Sequence changes in a nanobody modelled against an HTH cro/C1-type domain protein

An arginine, set among leucines on a largely helical surface, is the most distinctive residue of this site. The target is an HTH cro/C1-type domain-containing protein from Pseudomonadota, and the binder is a 114-residue nanobody. None of these nanobodies was made or assayed, so every structure and binding effect here is a prediction.

Target sequence: MDKRYATLTLPQQLELRKKAISDVLANPQWSLAQAVRHLKKTMHLTTAELAQLAGISFRTLQDIEREKSEGTVQTMNRVFGVLGLKLGVVRVSHDDEFRAVSAPESAHEA

Starting nanobody: QVQLVETGGGLVQPGGSLRLSCTASGFTFGDYLMTWYRQAPGKQRELVAVIYPNGGTTNYTDSVRGRFTISRDNTKNMVYLQMNSLKPEDTAVYYCNVEGSDSWGQGTQVTVSS

Predicted complex (target, then binder):
Amino acid sequence: MDKRYATLTLPQQLELRKKAISDVLANPQWSLAQAVRHLKKTMHLTTAELAQLAGISFRTLQDIEREKSEGTVQTMNRVFGVLGLKLGVVRVSHDDEFRAVSAPESAHEA
Amino acid sequence: QVQLVETGGGLVQPGGSLRLSCTASGFTFGDYLMTWYRQAPGKQRELVAVIYPNGGTTNYTDSVRGRFTISRDNTKNMVYLQMNSLKPEDTAVYYCNVEGSDSWGQGTQVTVSS
């Protein structure tokens, strides 16, 4: 899409956000870096815009995106918090290799 | 359970100001994107403003940009909507909401009339 996040209307921004939520939830196998790159592409965000939305520094996000840092759980939750998501724990089972894991519950209870 | 209570509405003249407040409970307030919506008689509820968690980034629909300001106080579980330069077209019931919730408060009536 040619248009950047800052030029989109608020309803357009939220529609792209809904798509980003669906994509992340459908791909539990993604690393944080993969999820960040996809989130930026889907929502038409620059690194600086995503960092601002997440409430973290540009350098912190850039290091995660370039796989120079794994980030803390707090940082991961701030990034996923842009989508109303957070990290959770799931049971390890042999079936998990072939199906998506459930999203964190916080996005659904509010 | 999610509970949202809107206050601060009233009758004002065109060009006037109002400040709406929303008290939220039943969830971890600081984790969520919070929104204001409005619904005029006979129309669908429409988005007005959003405020993100972490960092507090805001955005607005074009019809209110520059006139309305959304803010939040995570220590008090409150969301605010400062409405300046009010127009008759702003007449509606205003609702706050937390993303992902089907729970709505009663809303607060804003009437802009000469």
């Amino acid at each position: 899409m040619d248009k950047r996040y800052a030029t989109l209307t608020l309803p357009q921004q939220l529609e792209l956000r809904k798509k980003a939520i669906s994509d992340v939830l459908a791909n539990p196998q993604w690393s944080l870096a993969q999820a960040v790159r996809h989130l930026k592409k889907t929502m038409h965000l620059t690194t600086a815009e995503l960092a601002q939305l997440a409430g973290i520094s540009f350098r912190t996000l850039q290091d995660i995106e370039r796989e120079k840092s794994e980030g803390t759980v707090q940082t991961m939750n701030r990034v996923f918090g842009v989508l109303g998501l957070k990290l959770g724990v799931v049971r390890v089972s042999h079936d998990d290799e072939f199906r998506a894991v459930s999203a964190p519950e916080s996005a659904h209870e509010a | 359970q999610v509970q949202l209570v809107e206050t601060g509405g009233g009758l004002v003249q065109p060009g006037g100001s109002l400040r709406l407040s929303c008290t939220a409970s039943g969830f971890t307030f600081g984790d969520y994107l919070m929104t204001w919506y409005r619904q005029a008689p006979g129309k669908q509820r429409e988005l007005v403003a959003v405020i993100y968690p972490n960092g507090g980034t805001t955005n607005y629909t074009d019809s209110v940009r520059g006139r309305f300001t959304i803010s939040r106080d995570n220590t008090k579980n409150m969301v605010y909507l400062q409405m300046n330069s009010l127009k008759p077209e702003d007449t509606a019931v205003y609702y706050c909401n937390v993303e992902g919730s089907d729970s709505w408060g009663q809303g607060t009536q804003v009437t802009v009339s000469s």

Numbering runs sequentially along each chain and follows no antibody scheme. In the starting model, that arginine, target R17, formed a salt bridge with E99 of CDR3. Framework residue L47 lay against target L10 and L14. From CDR2, V50 and N59 also met target L10, with N59 hydrogen-bonded to target Q13, while Y52 rested on target L53 and V82, T57 on target L53, and N54 on target R78. Each round applied its replacements to the best design so far and was judged against it.

1. N54S, in CDR2, reduced predicted binding. The asparagine had rested against target R78, whereas the serine only grazed target L53 and A54. The pose shifted and binder L33 gained contact with target L14, but the shorter side chain probably gave up useful contact with the arginine. The starting design was kept.

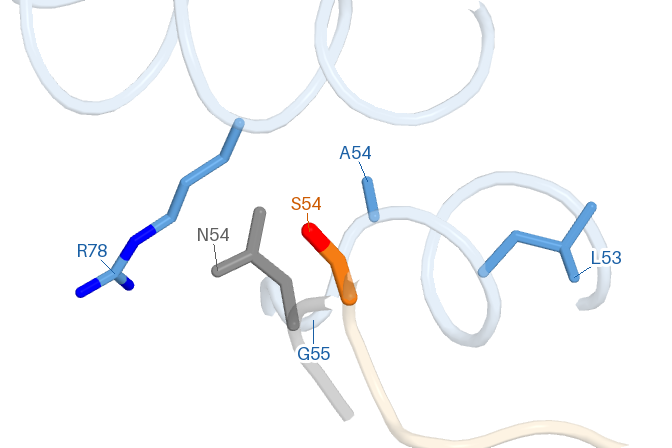
N54S near target L53, A54, G55 and R78, with the old side chain in gray, the new one in orange and target residues in blue. Here and below, any dashes link polar atoms that lie close in one sampled model; the text follows the consensus of the predictions, so the two can differ.

2. With D31V, in CDR1, the modelled interface deteriorated. The aspartate had been at the edge of contact with target K86, and the valine merely brushed target G81. In the shifted pose, binder Y52 gained a hydrogen bond to target Y5, and binder N54 one to the backbone of target A54. Removing a negative charge near a lysine may have outweighed these gains, and D31 stayed.

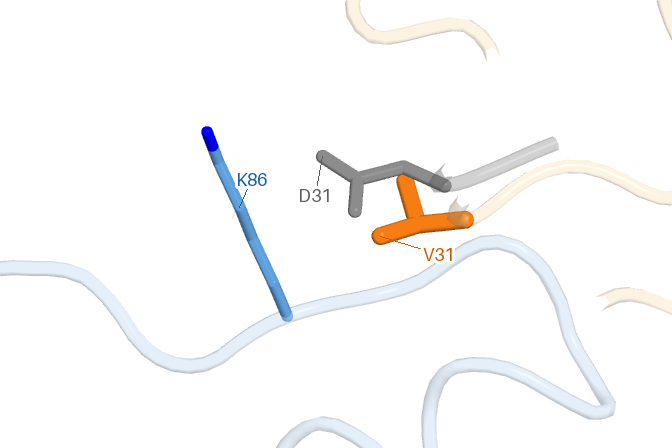
D31V beside target K86.

3. Y52V + N59W, both in CDR2, reduced predicted binding sharply. The tyrosine had covered target L53 and V82, and the asparagine had engaged target L10 and Q13, but the variant could not be placed reliably enough to read new contacts. Either losing the ring at 52 or adding bulk at 59 could have been responsible. The pair was discarded.

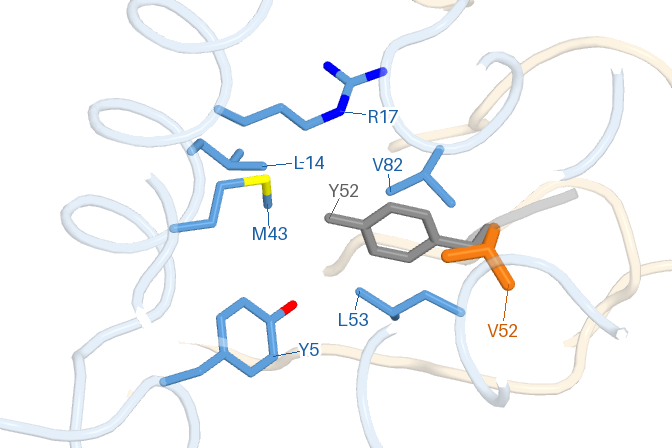
Y52V, with the variant laid onto the earlier design's pose, among target Y5, L14, R17, M43, L53 and V82.

4. L33W + G100Y, in CDR1 and CDR3, also reduced predicted binding. The leucine had scarcely reached target R17, and the glycine had no consistent partner. Now W33 lay against target R17, M43, L53 and V82, while Y100 met target M1, Q13, M43 and L45 and hydrogen-bonded to the M43 backbone. These contacts belonged to a different pose, so the large rings may have displaced the original fit instead of adding to it. Neither was kept.

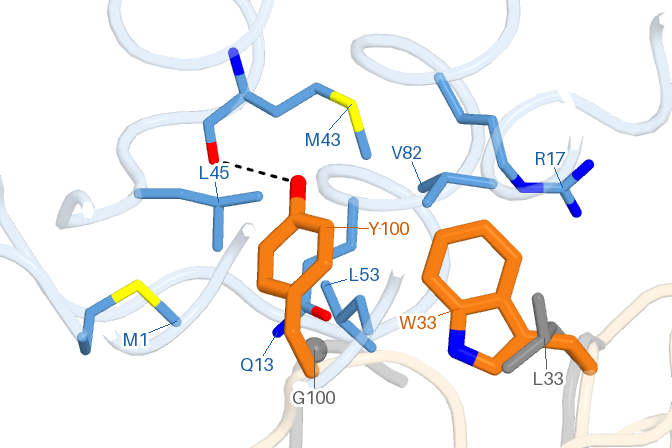
G100Y and L33W, with the old binder laid onto the new pose, near target M1, Q13, R17, M43, L45, L53 and V82.

5. Y52M, alone, made the modelled interface deteriorate severely. Where tyrosine had bridged target L53 and V82, methionine left the nanobody without a dependable pose. Since methionine is also hydrophobic, this patch seemed to need something more specific, perhaps the shape and rigidity of the tyrosine ring. Y52 was retained.

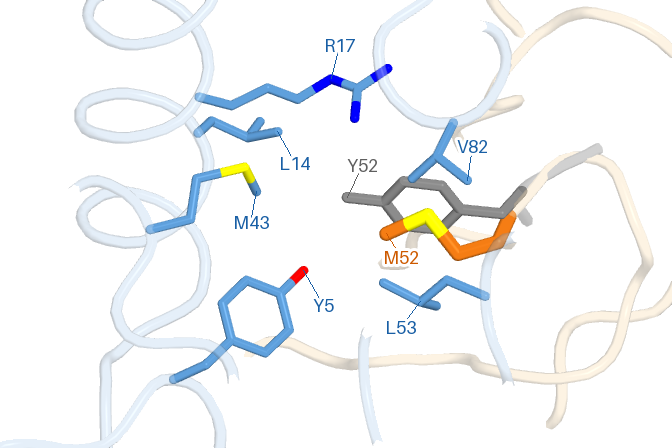
Y52M among target Y5, L14, R17, M43, L53 and V82.

6. Y32R, in CDR1, improved predicted binding. The tyrosine had only brushed target S106, and the arginine made no lasting contact with the target. The pose shifted and binder N54 settled against target A54, so the effect may have been indirect, but the contacts at 32 did not explain it. This became the best design so far.

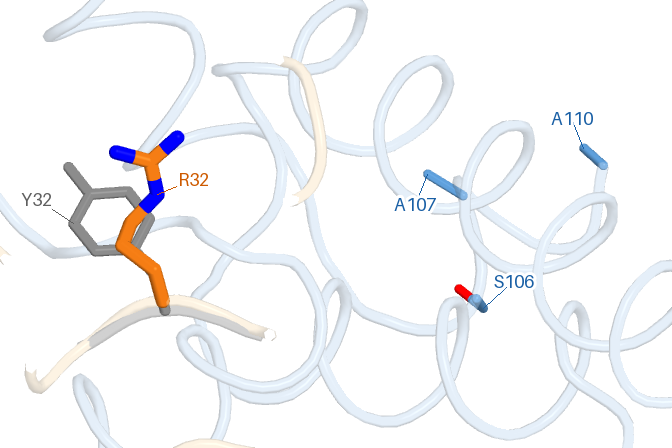
Y32R near target S106, A107 and A110.

7. After P53V + N54D, in CDR2, predicted binding was greatly reduced. The proline had been marginally in contact with target G81, and the asparagine had lain against target A54 and R78, hydrogen-bonding to the R78 backbone. No trustworthy pose emerged for the variant. Removing proline could have loosened the loop, and aspartate lacks asparagine's side-chain hydrogen-bond donor, but the two effects could not be separated. Both replacements were dropped.

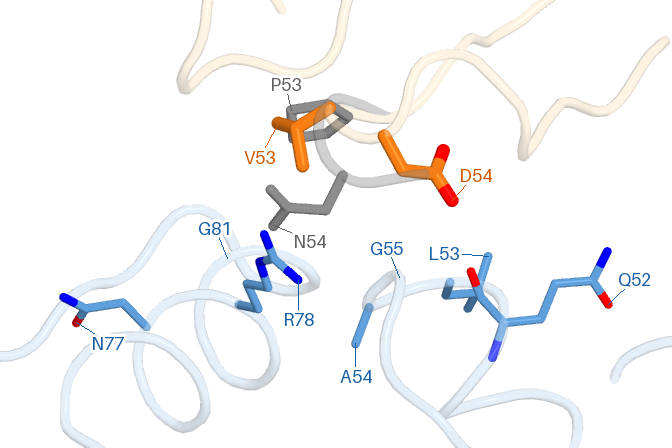
N54D and P53V, with the variant laid onto the earlier design's pose, near target Q52, L53, A54, G55, N77, R78 and G81.

8. G55S, in CDR2, improved the modelled interface. The binder's glycine had hardly touched the target's own G55, whereas serine hydrogen-bonded to the backbone of target Q52 and L53 and nestled against L53. Carbonyls at the end of a helix often lack partners, which would suit a small hydroxyl here. Although binder N54 lost its contact with target A54, S55 was carried forward alongside R32.

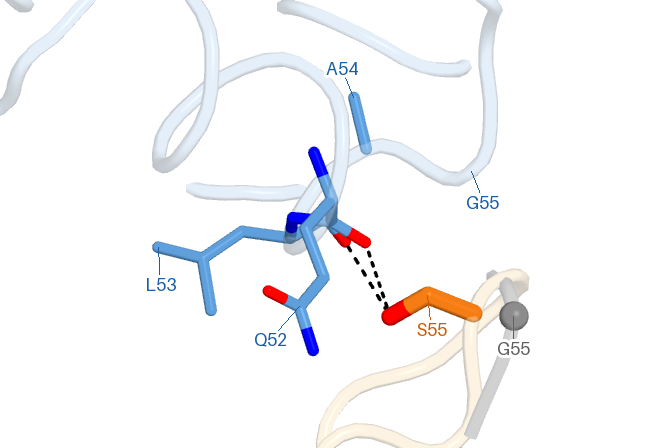
G55S beside target Q52, L53, A54 and G55.

9. Y52F + N54L reduced predicted binding. Phenylalanine kept the tyrosine's contacts with target L53 and V82, and leucine met target R78 as asparagine had. Binder S55, however, lost its hydrogen bond to the target Q52 backbone and its close fit against target L53. One or both replacements apparently disturbed the seating of the loop, and neither was adopted.

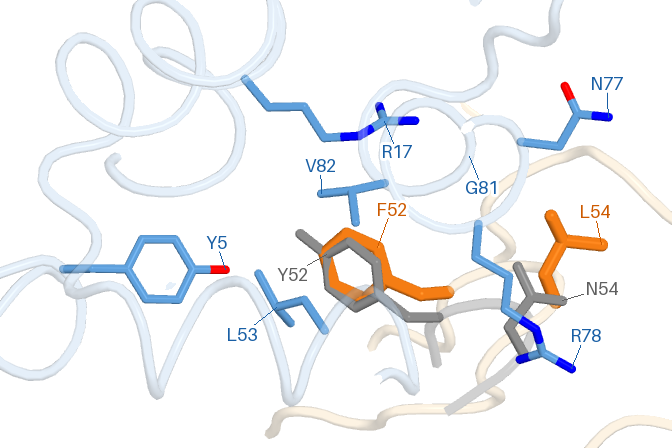
Y52F and N54L near target Y5, R17, L53, N77, R78, G81 and V82.

10. N54W + G100I improved predicted binding. Tryptophan took over the asparagine's contact with target R78, while isoleucine, like the glycine before it, had no steady partner on the target. An indole offers an arginine a broad face for stacking, which is a plausible explanation, but I100 could have influenced CDR3 and neither replacement was tried alone. Both joined R32 and S55 in the best design so far.

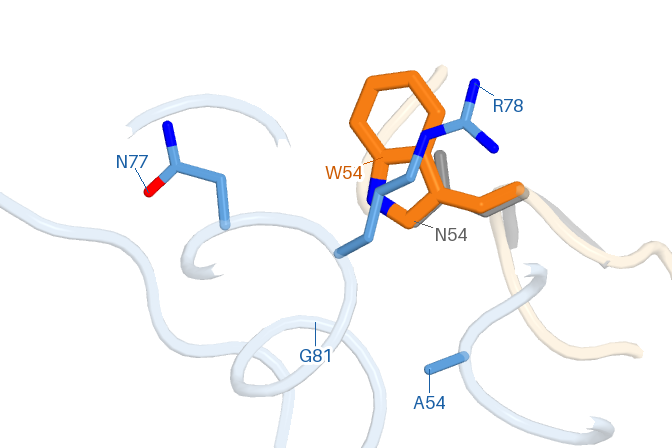
N54W near target A54, N77, R78 and G81.

11. With S55T, the modelled interface deteriorated markedly. Serine's hydrogen bonds to the backbone of target Q52 and L53 disappeared, and threonine only skimmed target Q52, L53 and G55. The hydroxyl was still present, so the added methyl group probably kept it from approaching the backbone properly. Serine stayed.

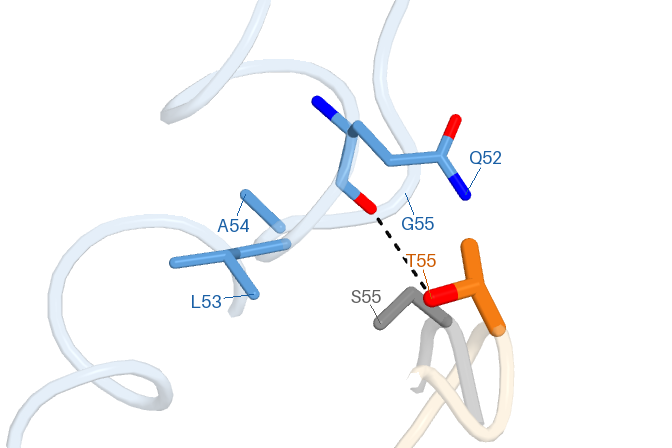
S55T beside target Q52, L53, A54 and G55.

12. Predicted binding was reduced by V50I + T57S, both in CDR2. Isoleucine still met target L10, and serine kept the threonine's contact with target L53 while adding a hydrogen bond to the target Q52 backbone. Elsewhere, binder L33 lost contact with target R17, binder L47 lost target P11, and binder R32 came close to the similarly charged target K86. Those costs may have exceeded the local gain, and the pair was set aside.

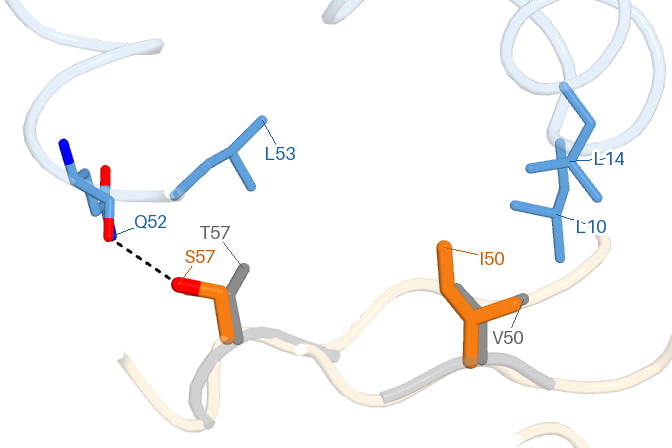
T57S and V50I near target L10, L14, Q52 and L53.

13. L33N left predicted binding essentially unchanged. The leucine's contact with target R17 gave way to a hydrogen bond from asparagine to the target V82 backbone. Binder Y52 now lay against and hydrogen-bonded to target R17, and binder E99 reached target L14, but binder L47 and V50 lost target P11 and L10, respectively. Gains and losses seemed to cancel, and L33 remained.

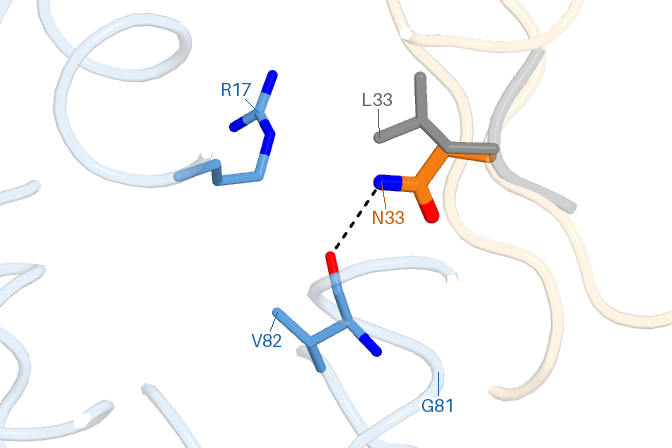
L33N near target R17, G81 and V82.

14. Y52L + S55N caused a large deterioration of the modelled interface. Tyrosine had by this stage been hydrogen-bonding to target Y5 as well as covering target L53 and V82, whereas leucine only grazed target L53 and G81. Asparagine kept none of the serine's backbone hydrogen bonds and found no stable partner, and the nanobody took a different pose. Both positions had already been sensitive to single replacements, so either could have contributed. The variant was discarded.

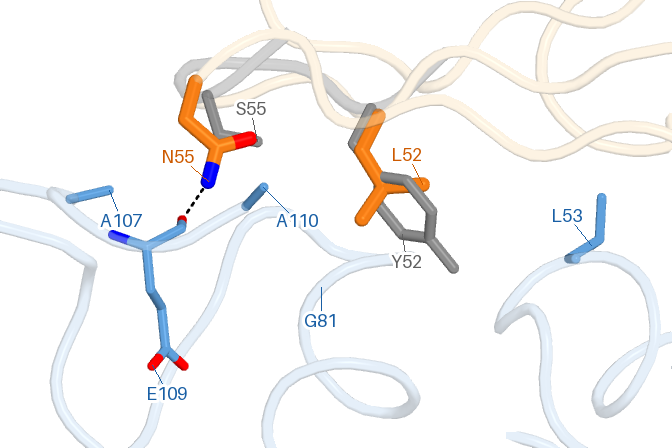
Y52L and S55N, with the old binder laid onto the new pose, near target L53, G81, A107, E109 and A110.

15. With D31E + E99D, predicted binding was about the same. D31 had by now formed a salt bridge with target K86, which glutamate preserved, and aspartate at 99 likewise kept the bridge to target R17. Binder I100 gained contact with target K18 without evident benefit. Long, flexible basic partners could presumably accommodate either acid. The best design so far stood.

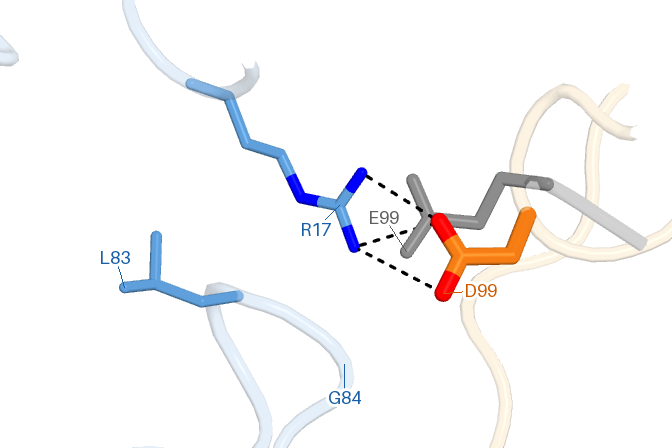
E99D near target R17, L83 and G84.

16. L33R + N59S reduced predicted binding substantially. The new arginine reached target L14 and, like the leucine, lay against target R17, but this brought positive charges together. Serine kept the asparagine's hydrogen bond to target Q13 while losing contact with target L10. Repulsion and lost packing were both plausible causes, and neither replacement was kept.

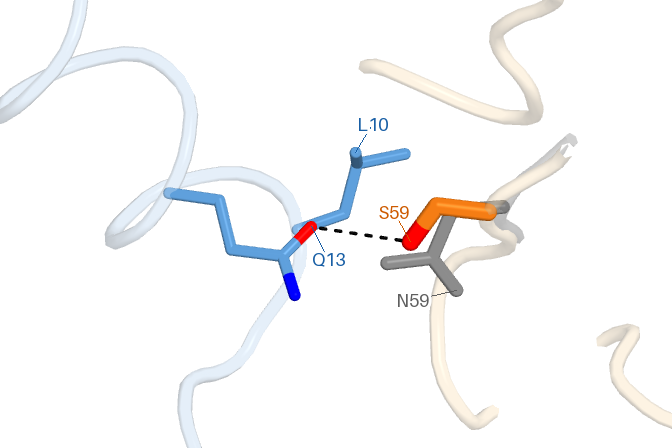
N59S beside target L10 and Q13.

The best design overall was that of round 10, carrying Y32R + N54W + G55S + G100I. Its modelled interface was confidently placed, and its predicted binding was greatly improved over the start.

Final nanobody: QVQLVETGGGLVQPGGSLRLSCTASGFTFGDRLMTWYRQAPGKQRELVAVIYPWSGTTNYTDSVRGRFTISRDNTKNMVYLQMNSLKPEDTAVYYCNVEISDSWGQGTQVTVSS

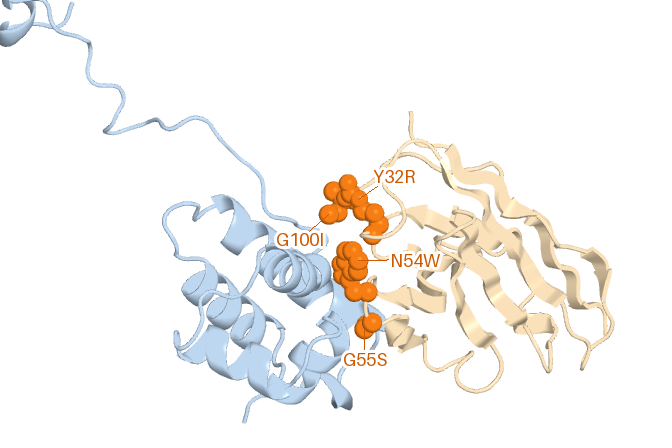
The whole final complex, with the target in pale blue, the binder in pale orange and the side chains that differ from the start as orange spheres.

For this target, the predictions favored an interface centred on CDR2. They favored tyrosine at 52, over target L53 and V82 and within hydrogen-bonding reach of target Y5, and serine at 55, against the backbone of target Q52 and L53. Tryptophan at 54 appeared to suit target R78, though its benefit was seen only together with I100. Binder L47 and V50 supplied hydrophobic cover around target L10, with N59 linking that patch to target Q13 and T57 resting on target L53. Acids at 31 and 99 paired with target K86 and R17, and swapping their lengths together made little difference. Position 33 accepted leucine or asparagine, and R32 helped without a steady contact of its own.

The single replacements argued against methionine at 52, serine at 54, threonine at 55 and valine at 31. Less certainly, the paired ones argued against any other departure from Y52, a positive charge at 33 beside target R17, and large rings at 33 and 100 together. Added contacts were not favored when they came at the expense of the existing fit.